# Antibody loop replacements against an IS200/IS605 transposase

A histidine on one of the target's strands sits where the antibody's two chains meet, with a heavy-chain loop on one side and a light-chain phenylalanine against it. The target is a bacterial IS200/IS605 family transposase, and the binder is an antibody Fv. Every structure and binding outcome here comes from prediction, and none has been measured.

Target: MVLDKNTHSVFSINIHIVFCIKYRRKVLNDTISERLKDIFKKIAPKYDIILTDWEHDTDHIHMLIRMSPKTELSKFINAYKSASSRLIKKDFPSIKSMLWKESFWSRSYLAISVGGAPIEVVKKYIENQGKQR

Starting design: VH: EVQLVESGGGLVQPGGSLRLSCAASGYTFSDGIIHWVRQAPGKGLEWIGGIIPVMGASIFSPKFKGRFTISADTSKNTAYLQMNSLRAEDTAVYYCARSYYLNPFDYWGQGTLVTVSS VL: DIQMTQSPSSLSASVGDRVTITCRASSSSVNIYVHWYQQKPGKAPKLLIYSNNNLQSGVPSRFSGSRSGTDFTLTISSLQPEDFATYYCQQSSLTSFRRTFGQGTKVEIK

A model of the two together, with the target as the first chain:
């Protein structure tokens, strides 16, 4: 059983997240992806988020997470996007020329509840206003 | 009624390329994942990968990453499998199937045969 | 990656027999879900059982599924002539995007 309802404790909320590179610029490789994953794992516990899967292509990343009902997902996403964008450009300066105006992440992202939850949420599209450079 | 219809199969020489189509109808195309599964003659089912159409975001079995790409056109409710550098072992019936993420593949197309032969 | 080892690879049975097919997962995670499909020659697979033990609509009640540890089982309580087919298990998981099929079990007329 994946839900913890029967033991009177926190139930499992599983989310599929997709982040895209701004304008789908093809900047991701295995090395950059591993650094982005390490940053994710460092920040996520502060928000009661556990990363359960990570897959990348050259211009986007798929993540599976588990979170609690108290998790403020949009605050986590803002914190992660901000920190990861700064740290990746610091660690891999050559990618700045591959980016649109050195902007790393697209403002939009996909977050969809998957399995384990009683609610069938087909998709949730959360658009955040970001700063242009 | 949910329908998935594959097309684009046929005979191709080794080293060639082929694009398969999966036309979807009877549901909101952007709400799930379209998967590609193949079955070589007399063999079992093999998952190739899937795509979230609204994001254009695909995931592959490690075996197929690099040679195959998956794309979708939400205006046509169609997913595509682009196969490059084809080999004889790629000869199979290719199916598309739908899921809502971890849910089962509840609807399948009829399959389209790809034969790679010199 | 979660591997699914399906057994037996084939079996011969008579109408009325109880048939059991097993898939063993390489991981004991409680987050693994197994789906079962039936495939007849020249046809696409058809969903029978989803999420271990849920019967798909329109599927006869002689089909059932269960889980014990890493073993996931499809049972046909009384085999019928239309049940001679190949059966596949498939895993999905809350901890992985990837799907894995078992290698299949062919059920043949004895």
């Amino acid at each position: 059983m994946v839900l913890d309802k029967n033991t009177h404790s926190v139930f499992s909320i599983n989310i599929h997240i997709v982040f895209c590179i701004k304008y789908r610029r093809k900047v991701l490789n295995d090395t950059i992806s591993e650094r982005l994953k390490d940053i994710f794992k460092k920040i996520a516990p502060k928000y009661d988020i556990i990363l359960t899967d990570w897959e990348h292509d050259t211009d986007h990343i798929h993540m599976l997470i588990r979170m609690s009902p108290k998790t403020e997902l949009s605050k986590f996403i803002n914190a992660y996007k901000s920190a990861s964008s700064r740290l990746i450009k610091k660690d891999f300066p050559s990618i700045k020329s591959m980016l649109w105006k050195e902007s790393f992440w697209s403002r939009s992202y996909l977050a969809i509840s998957v399995g384990g939850a009683p609610i069938e949420v087909v998709k949730k599209y959360i658009e955040n206003q970001g700063k242009q450079r | 009624e949910v329908q998935l219809v594959e097309s684009g199969g046929g005979l191709v020489q080794p080293g060639g390329s082929l694009r398969l189509s999966c036309a979807a109808s009877g549901y909101t195309f952007s709400d799930g994942i379209i998967h590609w599964v193949r079955q070589a003659p007399g063999k079992g089912l093999e998952w190739i990968g899937g795509i979230i159409p609204v994001m254009g975001a695909s995931i592959f079995s490690p075996k197929f990453k690099g040679r195959f790409t998956i794309s979708a056109d939400t205006s046509k409710n169609t997913a595509y499998l682009q196969m490059n550098s084809l080999r004889a072992e790629d000869t199979a019936v290719y199916y598309c199937a739908r899921s809502y993420y971890l849910n089962p593949f509840d609807y399948w197309g009829q399959g389209t045969l790809v034969t790679v032969s010199s | 990656d979660i591997q699914m080892t399906q057994s037996p690879s084939s079996l011969s049975a008579s109408v009325g027999d109880r048939v059991t097919i097993t898939c063993r997962a390489s991981s004991s995670s409680v987050n693994i879900y197994v789906h079962w499909y039936q495939q007849k020659p020249g046809k696409a697979p058809k969903l029978l059982i989803y999420s271990n033990n849920n019967l798909q609509s329109g599927v006869p009640s002689r089909f059932s599924g269960s889980r014990s540890g890493t073993d996931f089982t499809l049972t046909i309580s009384s085999l019928q002539p239309e049940d001679f087919a190949t059966y596949y298990c498939q895993q999905s998981s809350l901890t992985s995007f990837r799907r894995t099929f078992g290698q299949g079990t062919k059920v043949e007329i004895k």

Binder residues carry H: or L: for the heavy or light chain, and target residues have no prefix. Numbering is sequential along each chain, not an antibody scheme.

That histidine is His62. At the start, CDR-H2 lies against it and nearby Val18, Arg24, His60 and Leu110. CDR-H3 reaches His16, Ile112 and Val114, while CDR-L3 covers the strand around Asp53. Each trial is compared with the working design, meaning the best one so far.

## Trial 1: H:Pro104Tyr

H:Pro104, in CDR-H3, has no lasting contact with the target. H:Pro104Tyr is expected to improve binding, and it enters the working design.

The tyrosine makes no lasting contact either, but its neighbor H:Tyr101 gains a hydrogen bond to His16. H:Val54 also meets Tyr125, and H:Asp31 forms a backbone hydrogen bond with Lys123. The effect looks indirect, perhaps through the way CDR-H3 is supported.

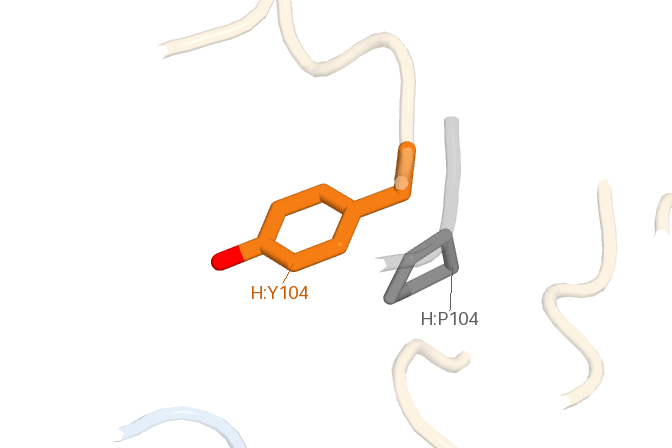
H:Pro104Tyr, with the old side chain gray and the new one orange; target residues, blue in these close-ups, are too distant to appear here. In every panel, a dashed line is a polar contact in that particular model; a bond that most other predictions lack is treated as absent in the text.

## Trial 2: L:Thr95Gly

L:Thr95, in CDR-L3, rests against Thr52. By the model's reckoning, the L:Thr95Gly variant is a weaker binder than the working design, so threonine stays.

Glycine only grazes Thr52, Asp53 and Leu64, and L:Phe97 loses touch with Glu55. Removing the side chain probably costs some packing and loosens the loop.

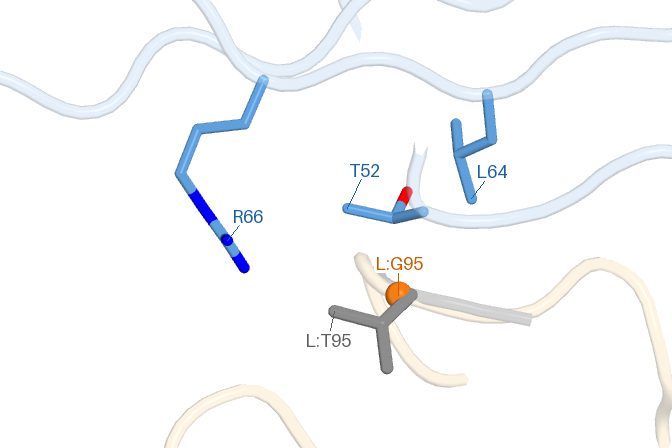
L:Thr95Gly beside Thr52, Leu64 and Arg66.

## Trial 3: H:Met55Ile

H:Met55, in CDR-H2, lies against Val18, Tyr109 and Leu110 and has a backbone hydrogen bond with Arg24. With H:Met55Ile, the binder is predicted to hold the target about as tightly as the working design does, and methionine is kept.

Isoleucine preserves these contacts and adds Cys20, although the links to Lys123 and Tyr125 disappear. This greasy patch seems to accept a branched hydrophobic side chain as readily as a flexible one.

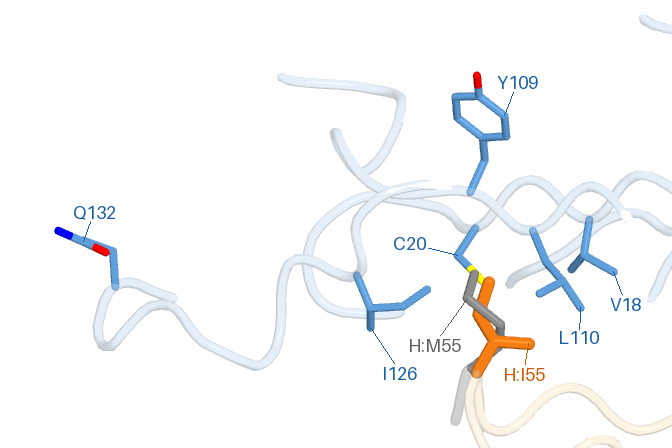
H:Met55Ile with Val18, Cys20, Tyr109 and Leu110 among the surrounding target residues.

## Trial 4: H:Met55Gln

Here the same methionine, on Val18, Tyr109 and Leu110, gives way to a polar side chain of similar length. H:Met55Gln is expected to weaken binding greatly and is discarded.

Glutamine keeps Leu110 and the backbone bond with Arg24 but loses Val18 and Tyr109. The binder shifts on the target, and H:Tyr101 leaves Val114. An amide sheds water at a cost that this nonpolar patch probably cannot repay.

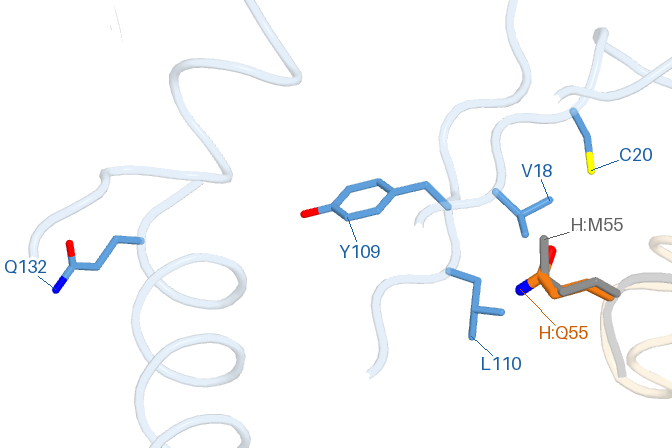
H:Met55Gln near Val18, Cys20, Tyr109 and Leu110.

## Trial 5: L:Phe97Trp

L:Phe97, in CDR-L3, nestles among His16, Asp53, Glu55, His62, Met63 and Leu64, with a backbone hydrogen bond to Asp53. The model makes the L:Phe97Trp variant a far weaker binder than the working design, so phenylalanine stays.

Tryptophan adds a hydrogen bond to Asp53 and still touches Glu55, but loses His16, His62, Met63 and Leu64. H:Tyr101 also comes away from His16 and Val114. The larger ring apparently does not fit the pocket, and a new salt bridge from H:Lys65 to Glu55 fails to compensate.

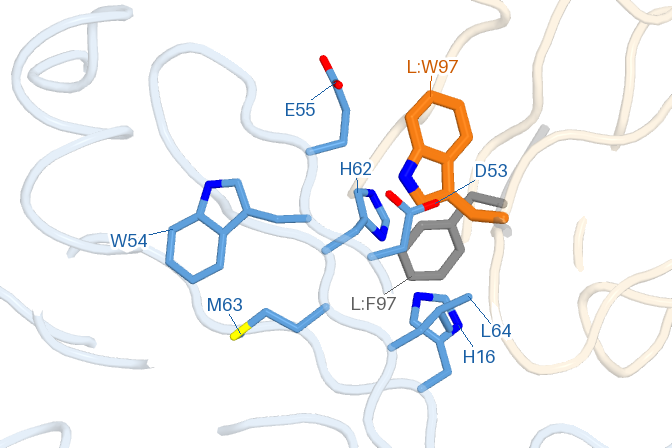
L:Phe97Trp with His16, Asp53, Glu55, His62, Met63 and Leu64.

## Trial 6: H:Ile59Leu

H:Ile59, in CDR-H2, touches Glu55 and His62. H:Ile59Leu gives a binder predicted to be about as tight as the working design, and it is not adopted.

Leucine touches the same residues. The position of the side chain's branch seems to matter little here.

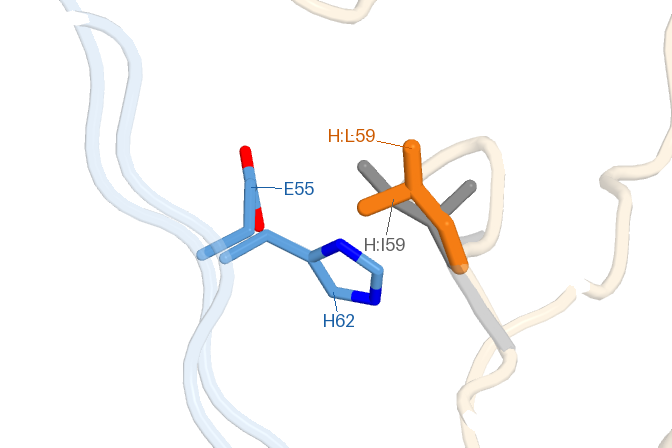
H:Ile59Leu next to Glu55 and His62.

## Trial 7: L:Phe97Tyr

This replacement adds a hydroxyl to the ring lying among His16, His62, Met63 and Leu64. L:Phe97Tyr is expected to weaken binding sharply and is rejected.

Tyrosine keeps most of the pocket contacts and hydrogen-bonds to the backbone of Met63 and Leu64. However, it loses Glu55, and H:Tyr101 loses its hydrogen bond to His16. The contacts only partly explain so large a drop. As with tryptophan, the pocket may lack room for anything beyond phenylalanine.

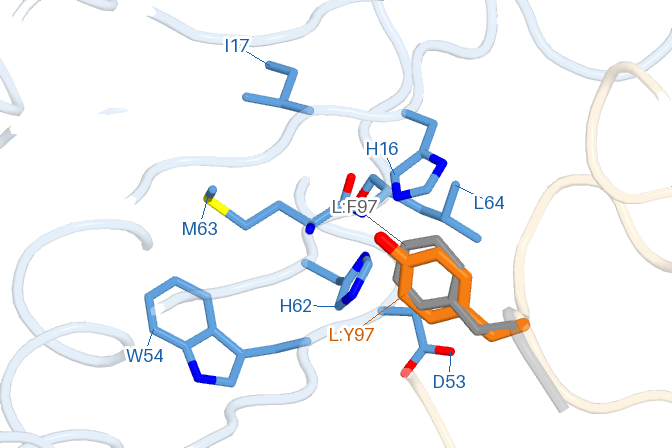
L:Phe97Tyr with His16, Asp53, His62, Met63 and Leu64.

## Trial 8: H:Ile52Pro

H:Ile52, in CDR-H2, leans on Leu110 in the working design. In the model, the H:Ile52Pro variant binds far more weakly, so isoleucine stays.

Proline still touches Leu110, and H:Met55 and H:Ala57 even gain contacts, while the links to Lys123 and Tyr125 go. These changes do not explain the size of the loss. Proline restricts the backbone and lacks an amide hydrogen, which may strain the loop.

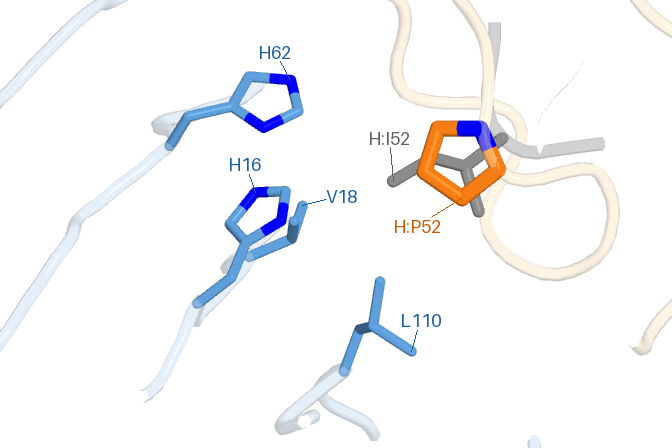
H:Ile52Pro near His16, Val18, His62 and Leu110.

## Trial 9: H:Tyr101Phe

H:Tyr101, in CDR-H3, hydrogen-bonds to His16 and lies against His16, Val114 and Val121. H:Tyr101Phe yields a binder predicted to be looser than the working design, and it is dropped.

Phenylalanine loses His16 and only brushes the stretch from Ile112 to Gly115. Since the hydroxyl is the sole difference, it probably both bonds to His16 and holds the ring in place.

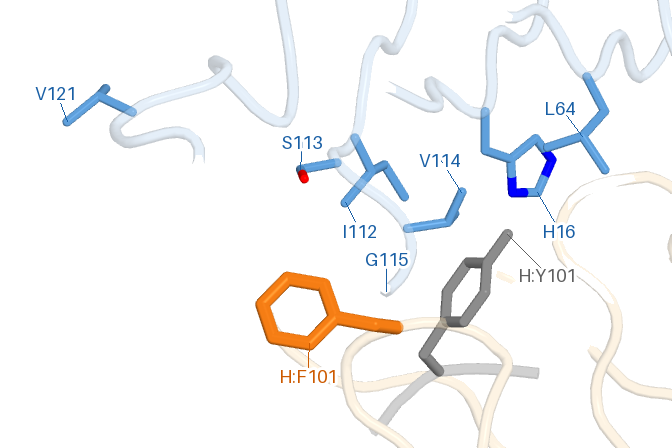
H:Tyr101Phe with His16, Ile112, Val114 and Val121.

## Trial 10: H:Pro53Thr

H:Pro53, in CDR-H2, makes no lasting target contact. H:Pro53Thr is expected to improve binding, and it joins H:Pro104Tyr in the working design.

Threonine also stays clear of the target. Elsewhere, L:Tyr33 settles on Ala117 and hydrogen-bonds to its backbone, H:Asp31 switches its backbone bond from Lys123 to Lys124, and H:Val54 leaves Tyr125. Releasing the proline's constraint may let the binder seat itself a little differently.

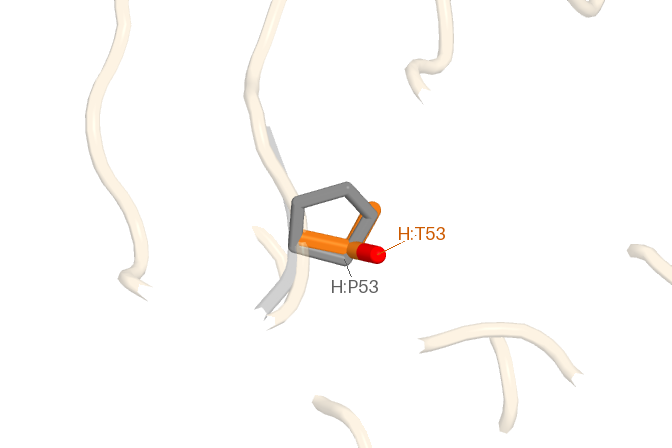
H:Pro53Thr, with no target residue near enough to be drawn.

## Trial 11: H:Met55Ile with H:Thr53 in place

H:Met55 now touches Tyr109 and Leu110 and retains its backbone bond with Arg24. By the model's reckoning, the H:Met55Ile variant is about as good a binder as the working design, which is left unchanged.

Isoleucine trades Tyr109 for Val18 and keeps the rest, while the links to Lys124 and Asn14 are lost. Again, one hydrophobic side chain seems able to stand in for another.

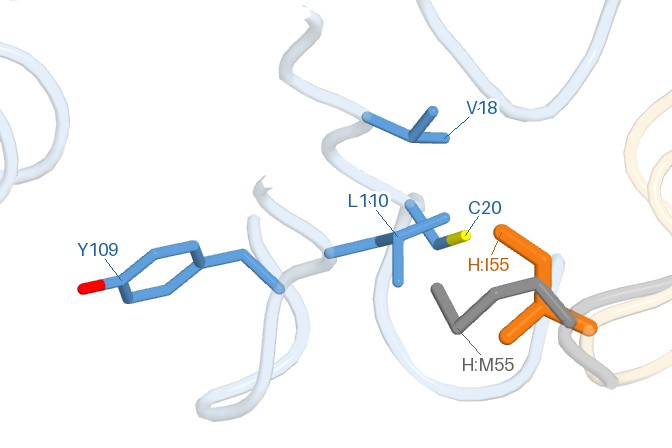
H:Met55Ile with Val18, Cys20, Tyr109 and Leu110.

## Trial 12: H:Met55Leu

Leucine is tried in place of the methionine on Tyr109 and Leu110. The resulting binder is predicted to be about as tight as the working design, and methionine remains.

Leucine touches Val18 and Leu110 and keeps the Arg24 bond, though L:Tyr33 leaves Ala117. Taken with isoleucine and glutamine, this suggests that position 55 depends on nonpolar character more than exact shape.

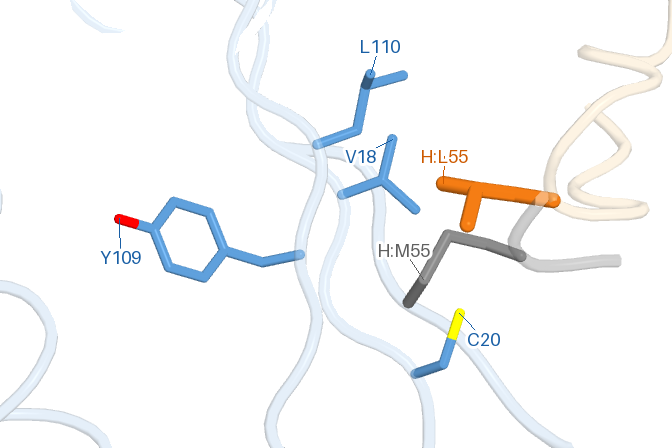
H:Met55Leu with Val18, Cys20, Tyr109 and Leu110.

## Trial 13: H:Val54Ile

H:Val54, in CDR-H2, now touches Ile126 on a nearby stretch of the target. H:Val54Ile is expected to leave binding much as it is, so valine stays.

Isoleucine meets the same residue. Its extra carbon apparently finds nothing useful to cover.

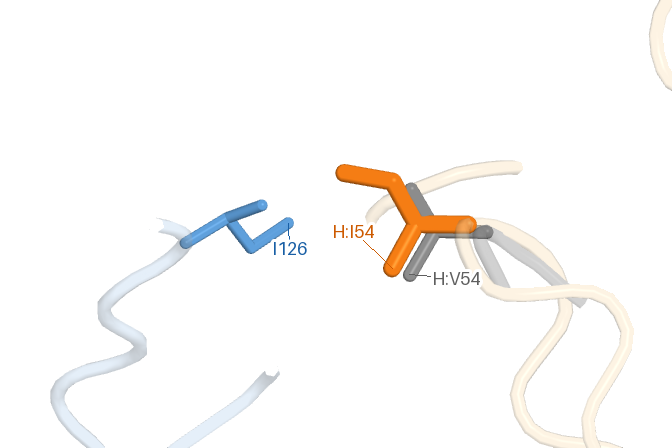
H:Val54Ile beside Ile126.

## Trial 14: H:Ile52His

H:Ile52 still leans on Leu110. The model rates the H:Ile52His variant a far weaker binder than the working design, and it is discarded.

Histidine keeps Leu110, and it also touches and hydrogen-bonds to His16. Meanwhile H:Tyr101 loses both its bond and its packing with His16, so the new ring may be displacing a better partner. With proline also faring poorly, the position seems to suit isoleucine's particular shape and nonpolar surface.

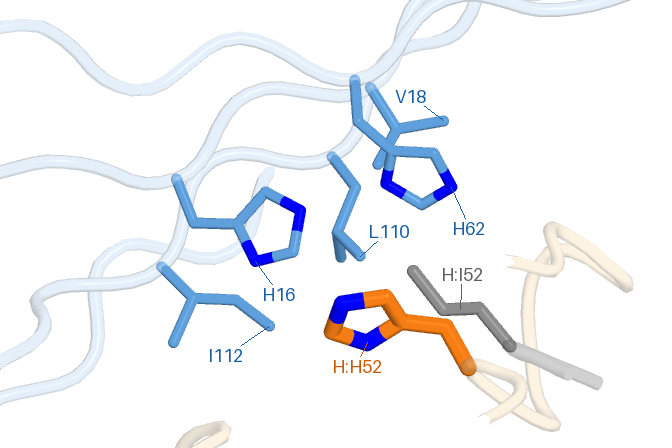
H:Ile52His with His16, Val18, His62, Leu110 and Ile112.

## Trial 15: H:Tyr104Gly

H:Tyr104, introduced in trial 1, has no lasting target contact. H:Tyr104Gly produces a binder predicted to be far looser than the working design, so tyrosine stays.

Glycine makes no lasting contact either, but H:Tyr101 loses its hold on His16. New contacts elsewhere, including H:Leu102 with Val114, do not make up for it. Tyrosine outperforms both proline and glycine here, which fits the idea that its bulk helps position CDR-H3.

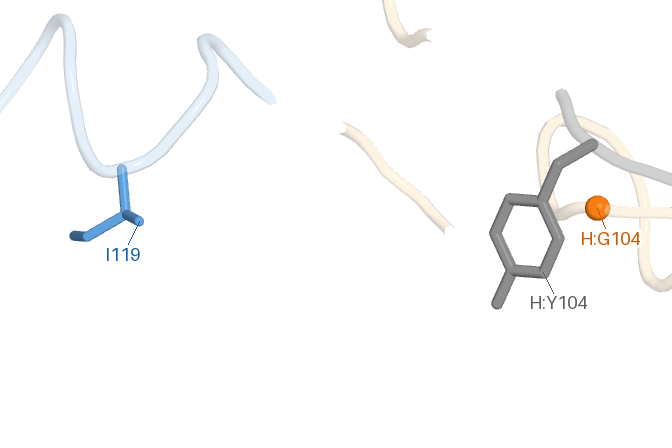
H:Tyr104Gly, with Ile119 drawn from the target.

## Trial 16: L:Asn54Val

L:Asn54, in CDR-L2, touches Pro118. L:Asn54Val is expected to leave binding about the same and is not carried forward.

Valine has no lasting target contact, and the hydrogen bonds to Ala117 and Lys124 disappear too. These peripheral contacts probably contribute little individually.

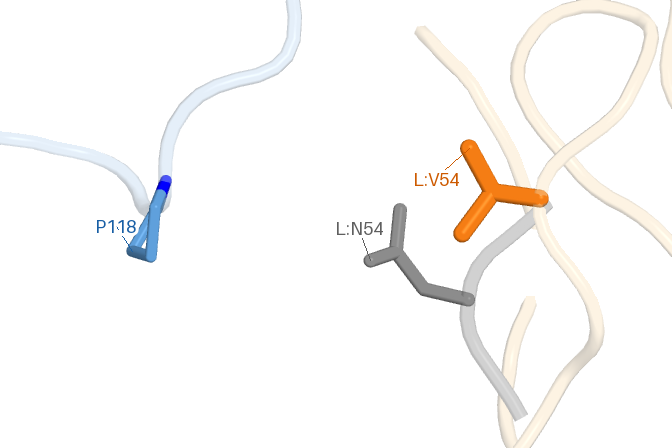
L:Asn54Val near Pro118.

## Trial 17: L:Leu94Gly

L:Leu94, in CDR-L3, rests on Asn14 and Val114. According to the model, the L:Leu94Gly variant is a weaker binder than the working design, so leucine stays.

Glycine only skims those residues and their neighbors, and L:Tyr33 stops pressing on Ala117. As at L:Thr95, lost packing and a more flexible loop are plausible causes.

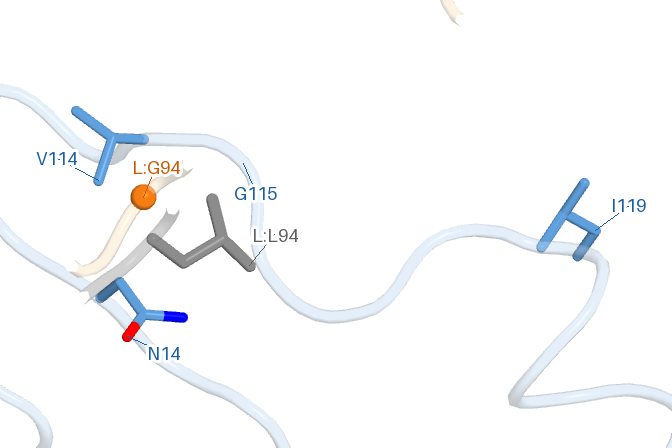
L:Leu94Gly with Asn14, Val114, Gly115 and Ile119.

## The resulting design

The best design carries H:Pro104Tyr and H:Pro53Thr. It is predicted to bind far better than the starting design, and its interface is modelled with confidence.

Final design: VH: EVQLVESGGGLVQPGGSLRLSCAASGYTFSDGIIHWVRQAPGKGLEWIGGIITVMGASIFSPKFKGRFTISADTSKNTAYLQMNSLRAEDTAVYYCARSYYLNYFDYWGQGTLVTVSS VL: DIQMTQSPSSLSASVGDRVTITCRASSSSVNIYVHWYQQKPGKAPKLLIYSNNNLQSGVPSRFSGSRSGTDFTLTISSLQPEDFATYYCQQSSLTSFRRTFGQGTKVEIK

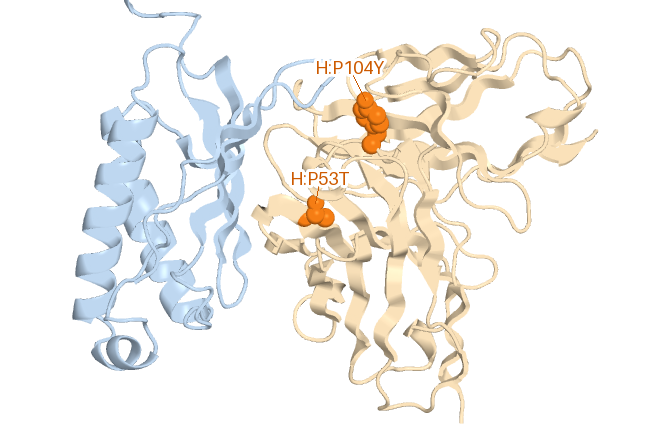
The final complex, with the target pale blue, the binder pale orange and the side chains that differ from the start shown as orange spheres.

## What this target wants from a binder

The predictions favor phenylalanine at L:97, in the pocket formed by His16, His62, Met63 and Leu64, and tyrosine at H:101, where it can hydrogen-bond to His16. Around Leu110, they favor isoleucine at H:52 and a hydrophobic side chain at H:55, whether methionine, isoleucine or leucine. L:Leu94 and L:Thr95 supply useful packing on Asn14, Val114 and Thr52. Conservative replacements at H:54 and H:59 are tolerated, as is valine at L:54.

The modelled gains come from residues without lasting target contact: tyrosine at H:104 and threonine at H:53, each replacing a proline and probably acting through loop shape.

The predictions argue against larger rings at L:97, glutamine at H:55, proline or histidine at H:52, removing the H:Tyr101 hydroxyl, and glycine at H:104, L:94 or L:95. A new hydrogen bond is no guarantee of better predicted binding: those introduced at L:97 and H:52 all come with the loss of the bond between H:Tyr101 and His16.